User: The target is the endonuclease NucS C-terminal domain-containing protein from Mycobacteriaceae.

Target sequence: MLARLDEAFEKEGIATYPRLTDPDLKSHDRVYILDAAKPIKGLAPMRELFRDETTLQEFIWKHHDWFPDLRRLGLHNFQQQAALGSGRRVDLLCKRRGSKQLVGIELKVREPDDRAVGQLQQYLDDLADHAQTNGYDSAHLIVITGQPDTSVRNRVEQYAARQGHEVTFLLYRVHMELSSHP

Starting nanobody, numbered sequentially along the chain: QLQLVESGGGLVQPGGSLRLSCEASGFAVSISRMGWYRQAPGKQRELVAFITTQGVTVYADSVKGRFTISRDNAKNTVYLQMNSLRPEDTAIYYCAKTKKPFAGVDDLDEFYWGKGTPVTVSS

Co-folded model of the target and the binder:
């Protein structure tokens, strides 16, 4: 059944993430519908699901407690579009309760590529330098992306692990379901 | 009190295997950055394998594909599985834990160290 639906979506230029034929997909898992306005094969940039990054950033800023992975960190004292000592800006800057950890949140709604690795490493370094300058013990970069890229994630995680920095990759997902009208 | 107790070292022939254990007390391995380092006579102590609080692993190029770091949170223990051992792996192996949550793998003065366990790979 799902394989036939996946083929029908492909014919209409509708891509999903994960694929409906993914063997690890469970009945309760979320599936994202990607932009199908163009004849695009594979995954489209997820920022097309919101008209702009500012709307998504503001949603996360206002509702961060709705997301278990963010709530678990105990984040507070949020600043939007904060300038680091290097002049680079992060989408959200905050602190972790109960520790001297500075937290930066960066939205990467565009598809990651090899250039993204260097950019994220630079953000990590800039955040860490800013943390040291402002008396924090450590820094944590949270990257929120609409499209998975295991190569980019692994490379940035390896860099962070070696440098003594912390990085977390979170996948932004949009859920669609059809239900009977009561 | 923080303690790191290594075990599992010994004499082994080339091509053989050993599993080193580092039993921790006074802190939880599940939320710690920990690693294995080694020091051969006349050489500097060097990284072998490292595991972060998030479970990210880092390996020295010379051991990739042969060694595996892992942890068992229920036993509060970190392991180093060493396969396809070579004479060049001969060293004292030390378990290490960072003093600060985010010290880098090369910041050796930011580590608590175990006593070490000797490994000799010889015919």
């Amino acid at each position: 059944m799902l394989a036939r639906l996946d083929e029908a979506f492909e014919k209409e230029g509708i891509a999903t993430y994960p694929r409906l034929t993914d063997p690890d997909l469970k009945s309760h898992d979320r599936v994202y519908i990607l932009d199908a306005a163009k004849p695009i094969k594979g995954l489209a940039p997820m920022r097309e699901l919101f008209r702009d990054e500012t709307t998504l950033q503001e949603f996360i800023w206002k509702h961060h407690d709705w997301f278990p992975d963010l709530r678990r960190l105990g984040l507070h004292n949020f600043q939007q579009q904060a300038a680091l000592g290097s002049g680079r800006r992060v989408d959200l800057l905050c602190k972790r309760r109960g520790s001297k950890q500075l937290v930066g949140i960066e939205l990467k709604v565009r598809e990651p590529d090899d250039r993204a690795v260097g950019q994220l490493q630079q953000y990590l370094d800039d955040l860490a330098d800013h943390a040291q300058t402002n008396g924090y013990d450590s820094a944590h970069l949270i990257v929120i992306t609409g499209q998975p890229d295991t190569s980019v994630r692994n490379r940035v995680e390896q860099y962070a692990a070696r440098q003594g920095h912390e990085v977390t990759f979170l996948l932004y997902r949009v859920h669609m379901e059809l239900s009977s009208h009561p | 009190q923080l303690q790191l107790v290594e075990s599992g070292g010994g004499l082994v022939q080339p091509g053989g295997s050993l599993r080193l254990s580092c039993e921790a007390s006074g802190f939880a391995v599940s939320i710690s950055r920990m690693g294995w380092y080694r020091q051969a006579p006349g050489k500097q102590r060097e990284l072998v394998a490292f595991i972060t609080t998030q479970g990210v692993t880092v390996y020295a190029d010379s051991v990739k594909g042969r060694f595996t770091i892992s942890r068992d949170n229920a036993k509060n223990t970190v392991y180093l599985q060493m396969n396809s051992l070579r004479p060049e792996d001969t060293a004292i192996y030390y378990c290490a834990k960072t003093k600060k949550p985010f010290a880098g793998v090369d910041d050796l003065d930011e580590f608590y160290w175990g006593k070490g366990t000797p490994v000799t790979v010889s015919s």

All structures and changes in binding here are computed predictions, not measurements. What does G104K do in the binder?

Model: G104K increases predicted affinity and becomes the running best. The glycine, in CDR3, only grazes target R162, Q163 and G164, where a helix ends. Lysine rests against Q163, so the gain plausibly comes from adding side-chain contact where glycine offers almost none.

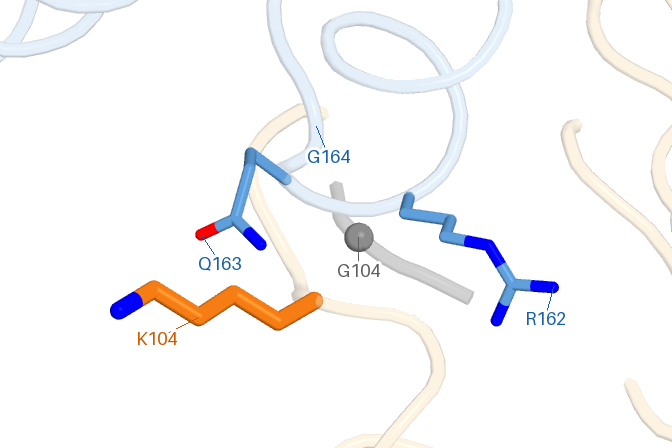
G104K beside target R162, Q163 and G164, with the old residue in gray, the new side chain in orange and target residues in blue. The close-ups each come from a single predicted structure, whose polar contacts are dashed; a bond that most other predictions lack is treated as absent in the text.

User: What about R33Y in CDR1?

Model: R33Y comes out far behind in the prediction, so R33 stays. Arginine hydrogen bonds to the backbone of target A161, whereas the tyrosine design has no reliable placement on the target. A rigid ring probably cannot reproduce the reach and bonding geometry of the long, flexible arginine.

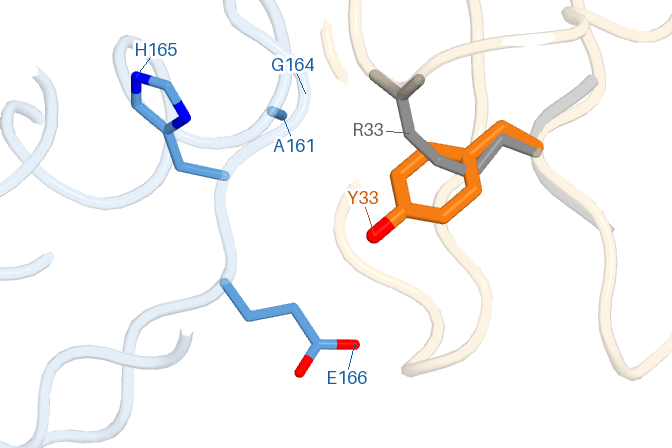
R33Y laid onto the earlier design's pose, with target A161, G164, H165 and E166.

User: How does K100R+A103V fare?

Model: With K100R+A103V, predicted affinity increases, and both CDR3 replacements join the running best. Neither lysine nor arginine at binder position 100 keeps a lasting contact with the target, and valine at 103 only brushes target Q163 and G164, as alanine does. The contacts do not explain the gain, and neither replacement can be credited alone.

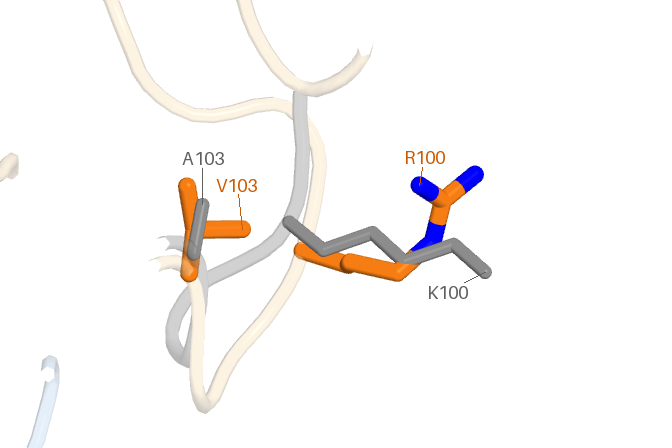
K100R+A103V, with no target residue near enough to be drawn.

User: And V58I+V105L?

Model: V58I+V105L sharply decreases predicted affinity, so both valines remain. Binder V58 in CDR2 and V105 in CDR3 both lie against target R162, and V105 also forms a backbone-to-backbone hydrogen bond with it. The new design cannot be positioned with confidence. Larger side chains may crowd this part of the helix, but either replacement, or both, could be responsible.

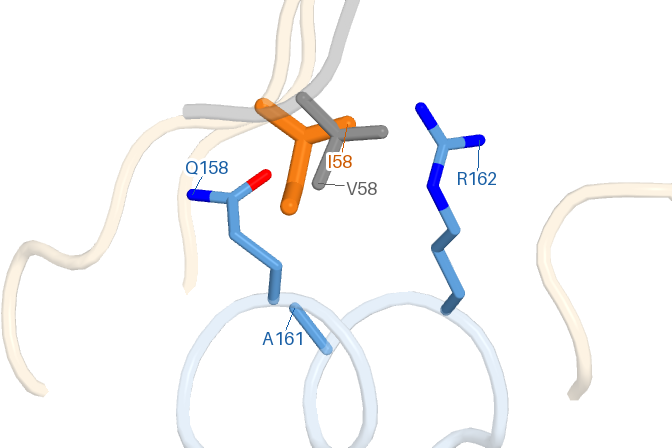
The V58I replacement with target Q158, A161 and R162.

User: What happens with T53S?

Model: T53S leaves predicted affinity about the same and is not carried forward. This CDR2 threonine has no consistent target contact, and serine, a methyl group smaller, only skims target E166. The methyl seems to matter little here.

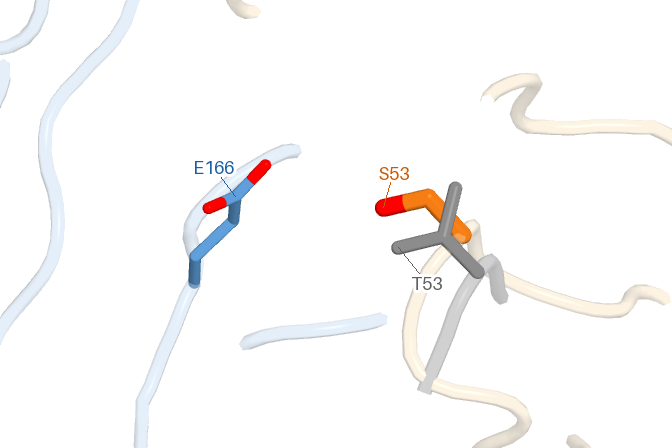
T53S with target E166.

User: What does V56N do?

Model: V56N comes out behind the running best in the prediction and is dropped. Valine in CDR2 sits against E157 on the target helix, and so does asparagine. The replacement trades a branched hydrocarbon for a polar amide, but the unchanged contact leaves the reason for the loss unclear.

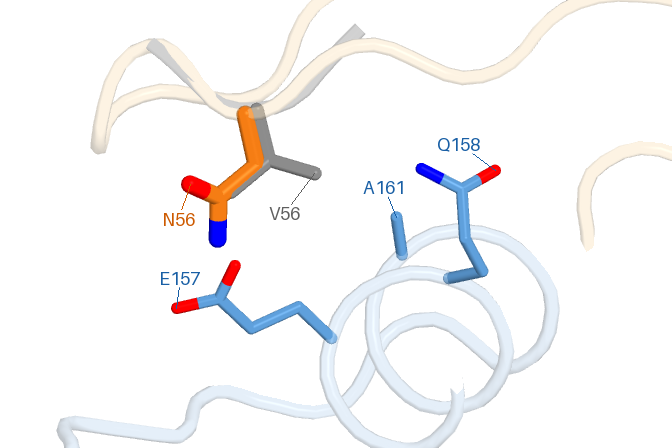
V56N with target E157, Q158 and A161.

User: How about K104H?

Model: The prediction puts K104H roughly level with the running best, which keeps lysine. Histidine lies against target R162 as well as Q163, the lysine's partner. Elsewhere, binder R33 gains contact with target G164 and binder V56 with target A161, while the backbone of binder Y59 loses its hydrogen bond to R162. These shifts may offset one another.

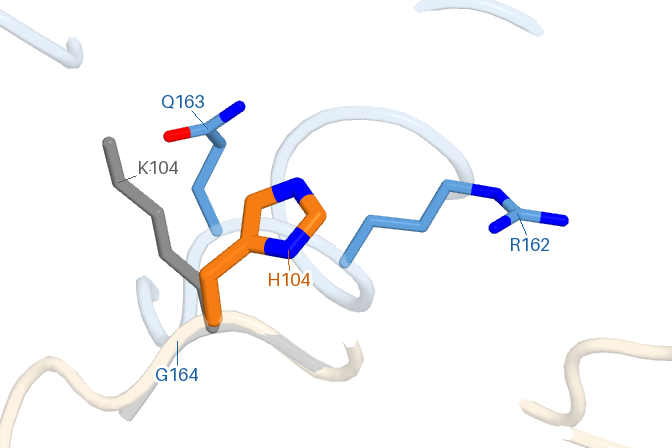
K104H with target R162, Q163 and G164.

User: What is the result of T57D+V105L?

Model: Predicted affinity decreases with T57D+V105L, and neither replacement is kept. Aspartate in CDR2 retains the threonine's backbone hydrogen bond to target Q158. Leucine retains the valine's contact and backbone bond with target R162 and also reaches A161, so the loss comes despite added contact. The new negative charge or the bulkier leucine could be the cost. V105L appears in the earlier losing pair too, which makes it a suspect without isolating it.

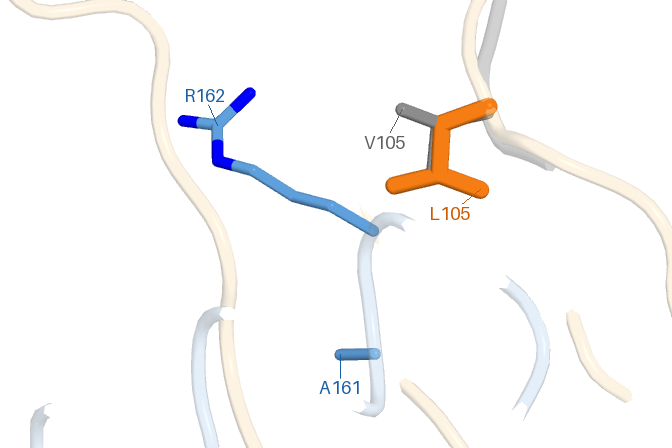
The V105L replacement with target A161 and R162.

User: And F102T?

Model: F102T falls far behind in the prediction, so phenylalanine stays. In the running best, this CDR3 residue spans target A128 and Q132 on a helix, D137 in a loop, and S138 and A139 on a strand. With threonine, no dependable binding arrangement emerges. A small polar side chain probably cannot cover the surface that the broad aromatic ring does.

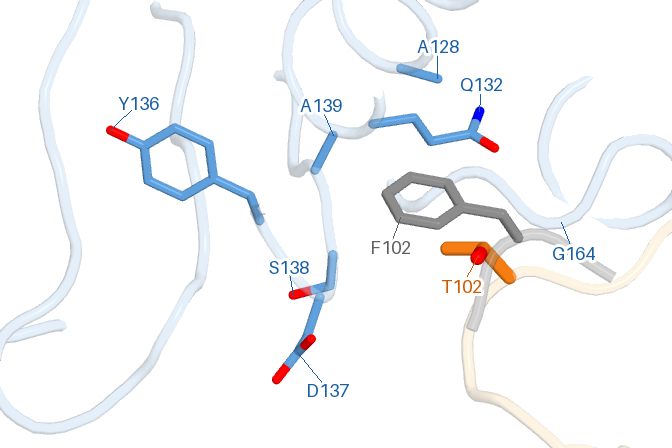
F102T laid onto the earlier design's pose, with target A128, Q132, Y136, D137, S138, A139 and G164.

User: What does V105S change?

Model: V105S decreases predicted affinity and is set aside. Serine preserves the valine's contact and backbone bond with target R162. However, binder Q54 loses its hydrogen bonds to target T168 and the backbone of V167, while binder R33 gains contact with target G164. Valine's shape may help seat the nanobody in a way that also affects CDR2.

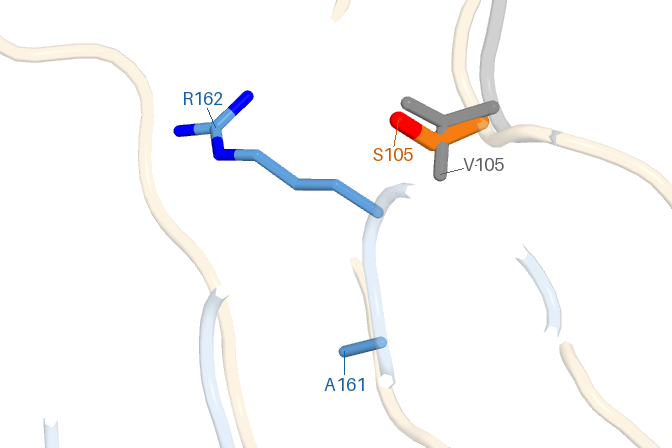
V105S with target A161 and R162.

User: How does P101G do?

Model: P101G comes out ahead in the prediction and becomes the running best. Proline in CDR3 rests on target D137, which glycine hardly reaches. In exchange, binder F102 gains contact with target A131, and binder R33 with target G164. Removing proline's backbone constraint may let the neighboring aromatic ring settle more fully against the target.

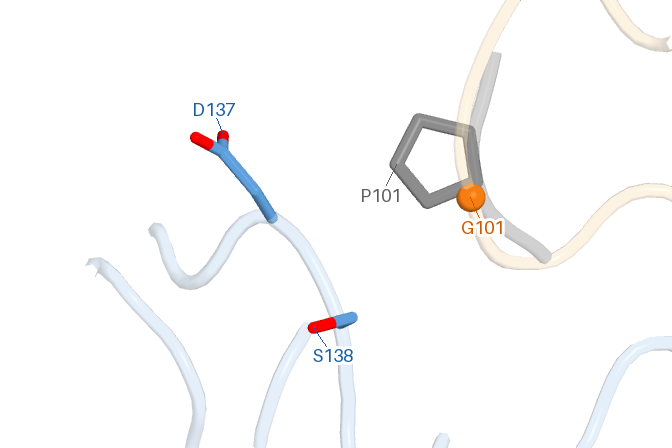
P101G with target D137 and S138.

User: What about T57I?

Model: Predicted affinity is essentially unchanged by T57I, so threonine stays. Both residues hydrogen bond to target Q158 through their backbone, which probably explains why the threonine hydroxyl can go at little cost.

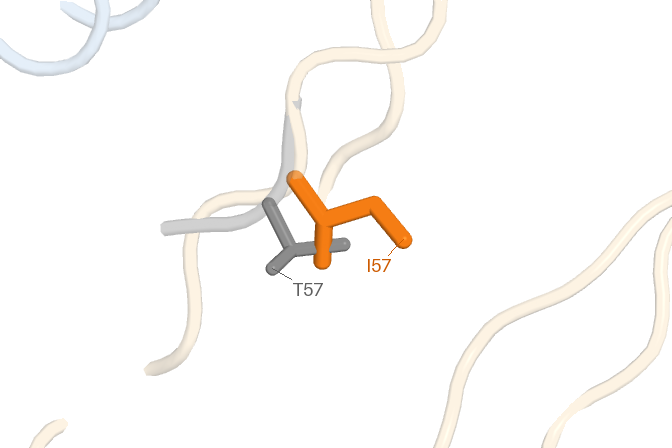
T57I, with no target residue near enough to be drawn.

User: And V56H?

Model: V56H roughly ties with the running best in the prediction and is not adopted. Histidine keeps the valine's contact with target E157 and adds a hydrogen bond to it. Polar groups must give up water to pair, which may cancel the benefit. That would also fit V56N, which brings a polar group without gaining such a bond and falls behind.

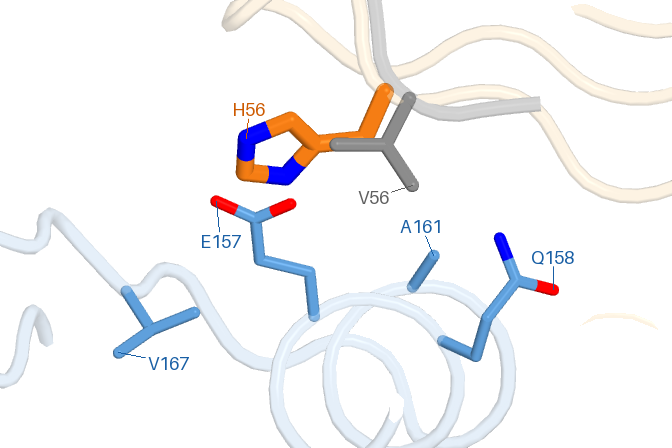
V56H with target E157, Q158, A161 and V167.

User: What does T57V do?

Model: T57V makes no appreciable difference to predicted affinity, and the running best stands. Valine has nearly the shape of threonine and preserves its backbone hydrogen bond to target Q158. As with isoleucine, an uncharged, branched side chain appears sufficient.

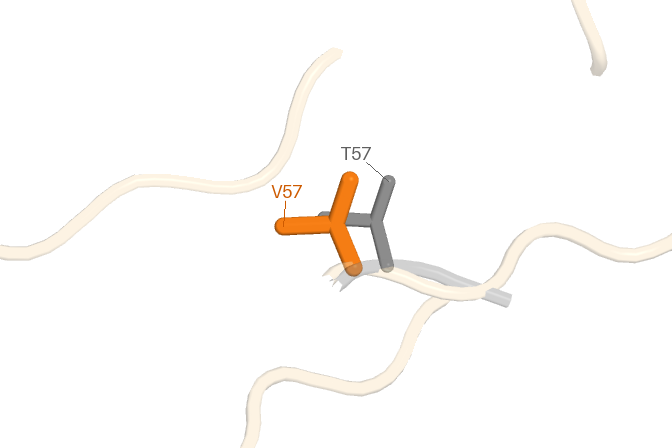
T57V, with no target residue close enough to show.

User: How does V103R+V105Q fare?

Model: V103R+V105Q brings a large decrease in predicted affinity and is discarded. In the running best, binder V103 lightly touches target Q163 and G164, while binder V105 lies against target R162 and bonds to its backbone. The new design has no trustworthy pose from which to read contacts. Long polar side chains may fit poorly around the end of the helix, though their separate effects are unknown.

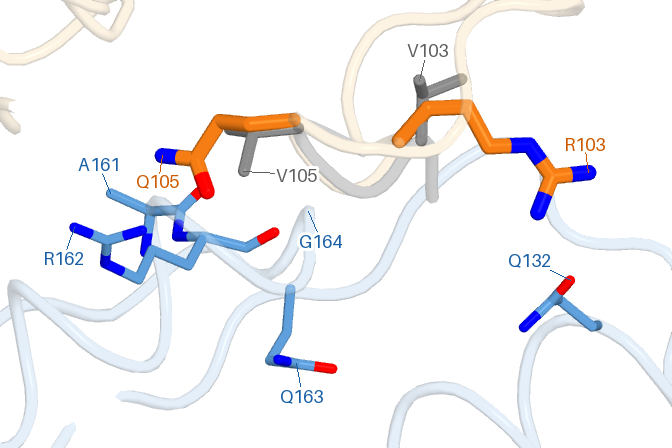
V103R+V105Q laid onto the earlier design's pose, with target Q132, A161, R162, Q163 and G164.

User: Which design is best overall, and what does this target want from a binder?

Model: The best design carries K100R+P101G+A103V+G104K, all in CDR3. It comes out far ahead of the start in the prediction, with moderate confidence in its modelled interface.

Its sequence: QLQLVESGGGLVQPGGSLRLSCEASGFAVSISRMGWYRQAPGKQRELVAFITTQGVTVYADSVKGRFTISRDNAKNTVYLQMNSLRPEDTAIYYCAKTKRGFVKVDDLDEFYWGKGTPVTVSS

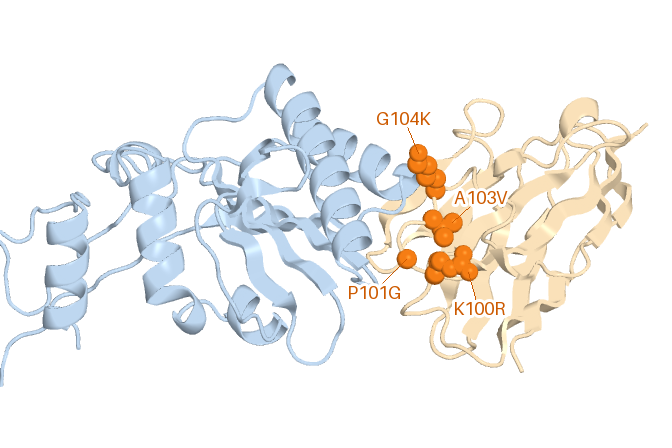
The whole final complex, with the target pale blue, the binder pale orange and side chains that differ from the start as orange spheres.

The predictions favor a binder that follows the target helix from E157 to Q163. Binder R33 hydrogen bonds to the A161 backbone, while the binder's own backbone bonds to Q158 through T57 and to R162 through Y59 and V105. Compact binder side chains line this helix: V56 against E157, T52 against A161, and V58 and V105 against R162. Binder Q54 adds a hydrogen bond to T168 on a target strand.

In CDR3, they favor aromatic F102 across target A128, A131, Q132 and D137 to A139, with glycine rather than proline just before it. Binder position 104 does better with a side chain that reaches target Q163, lysine and histidine serving about equally. R100 and V103 are supported only as a pair. In CDR2, serine at 53, histidine at 56, and isoleucine or valine at 57 are tolerated without gain.

The predictions argue most clearly against R33Y and F102T, and also against V56N and V105S. Every design that replaces V105 falls behind, so valine is the favored choice there, although leucine and glutamine appear only alongside V58I, T57D or V103R, whose own effects remain unresolved.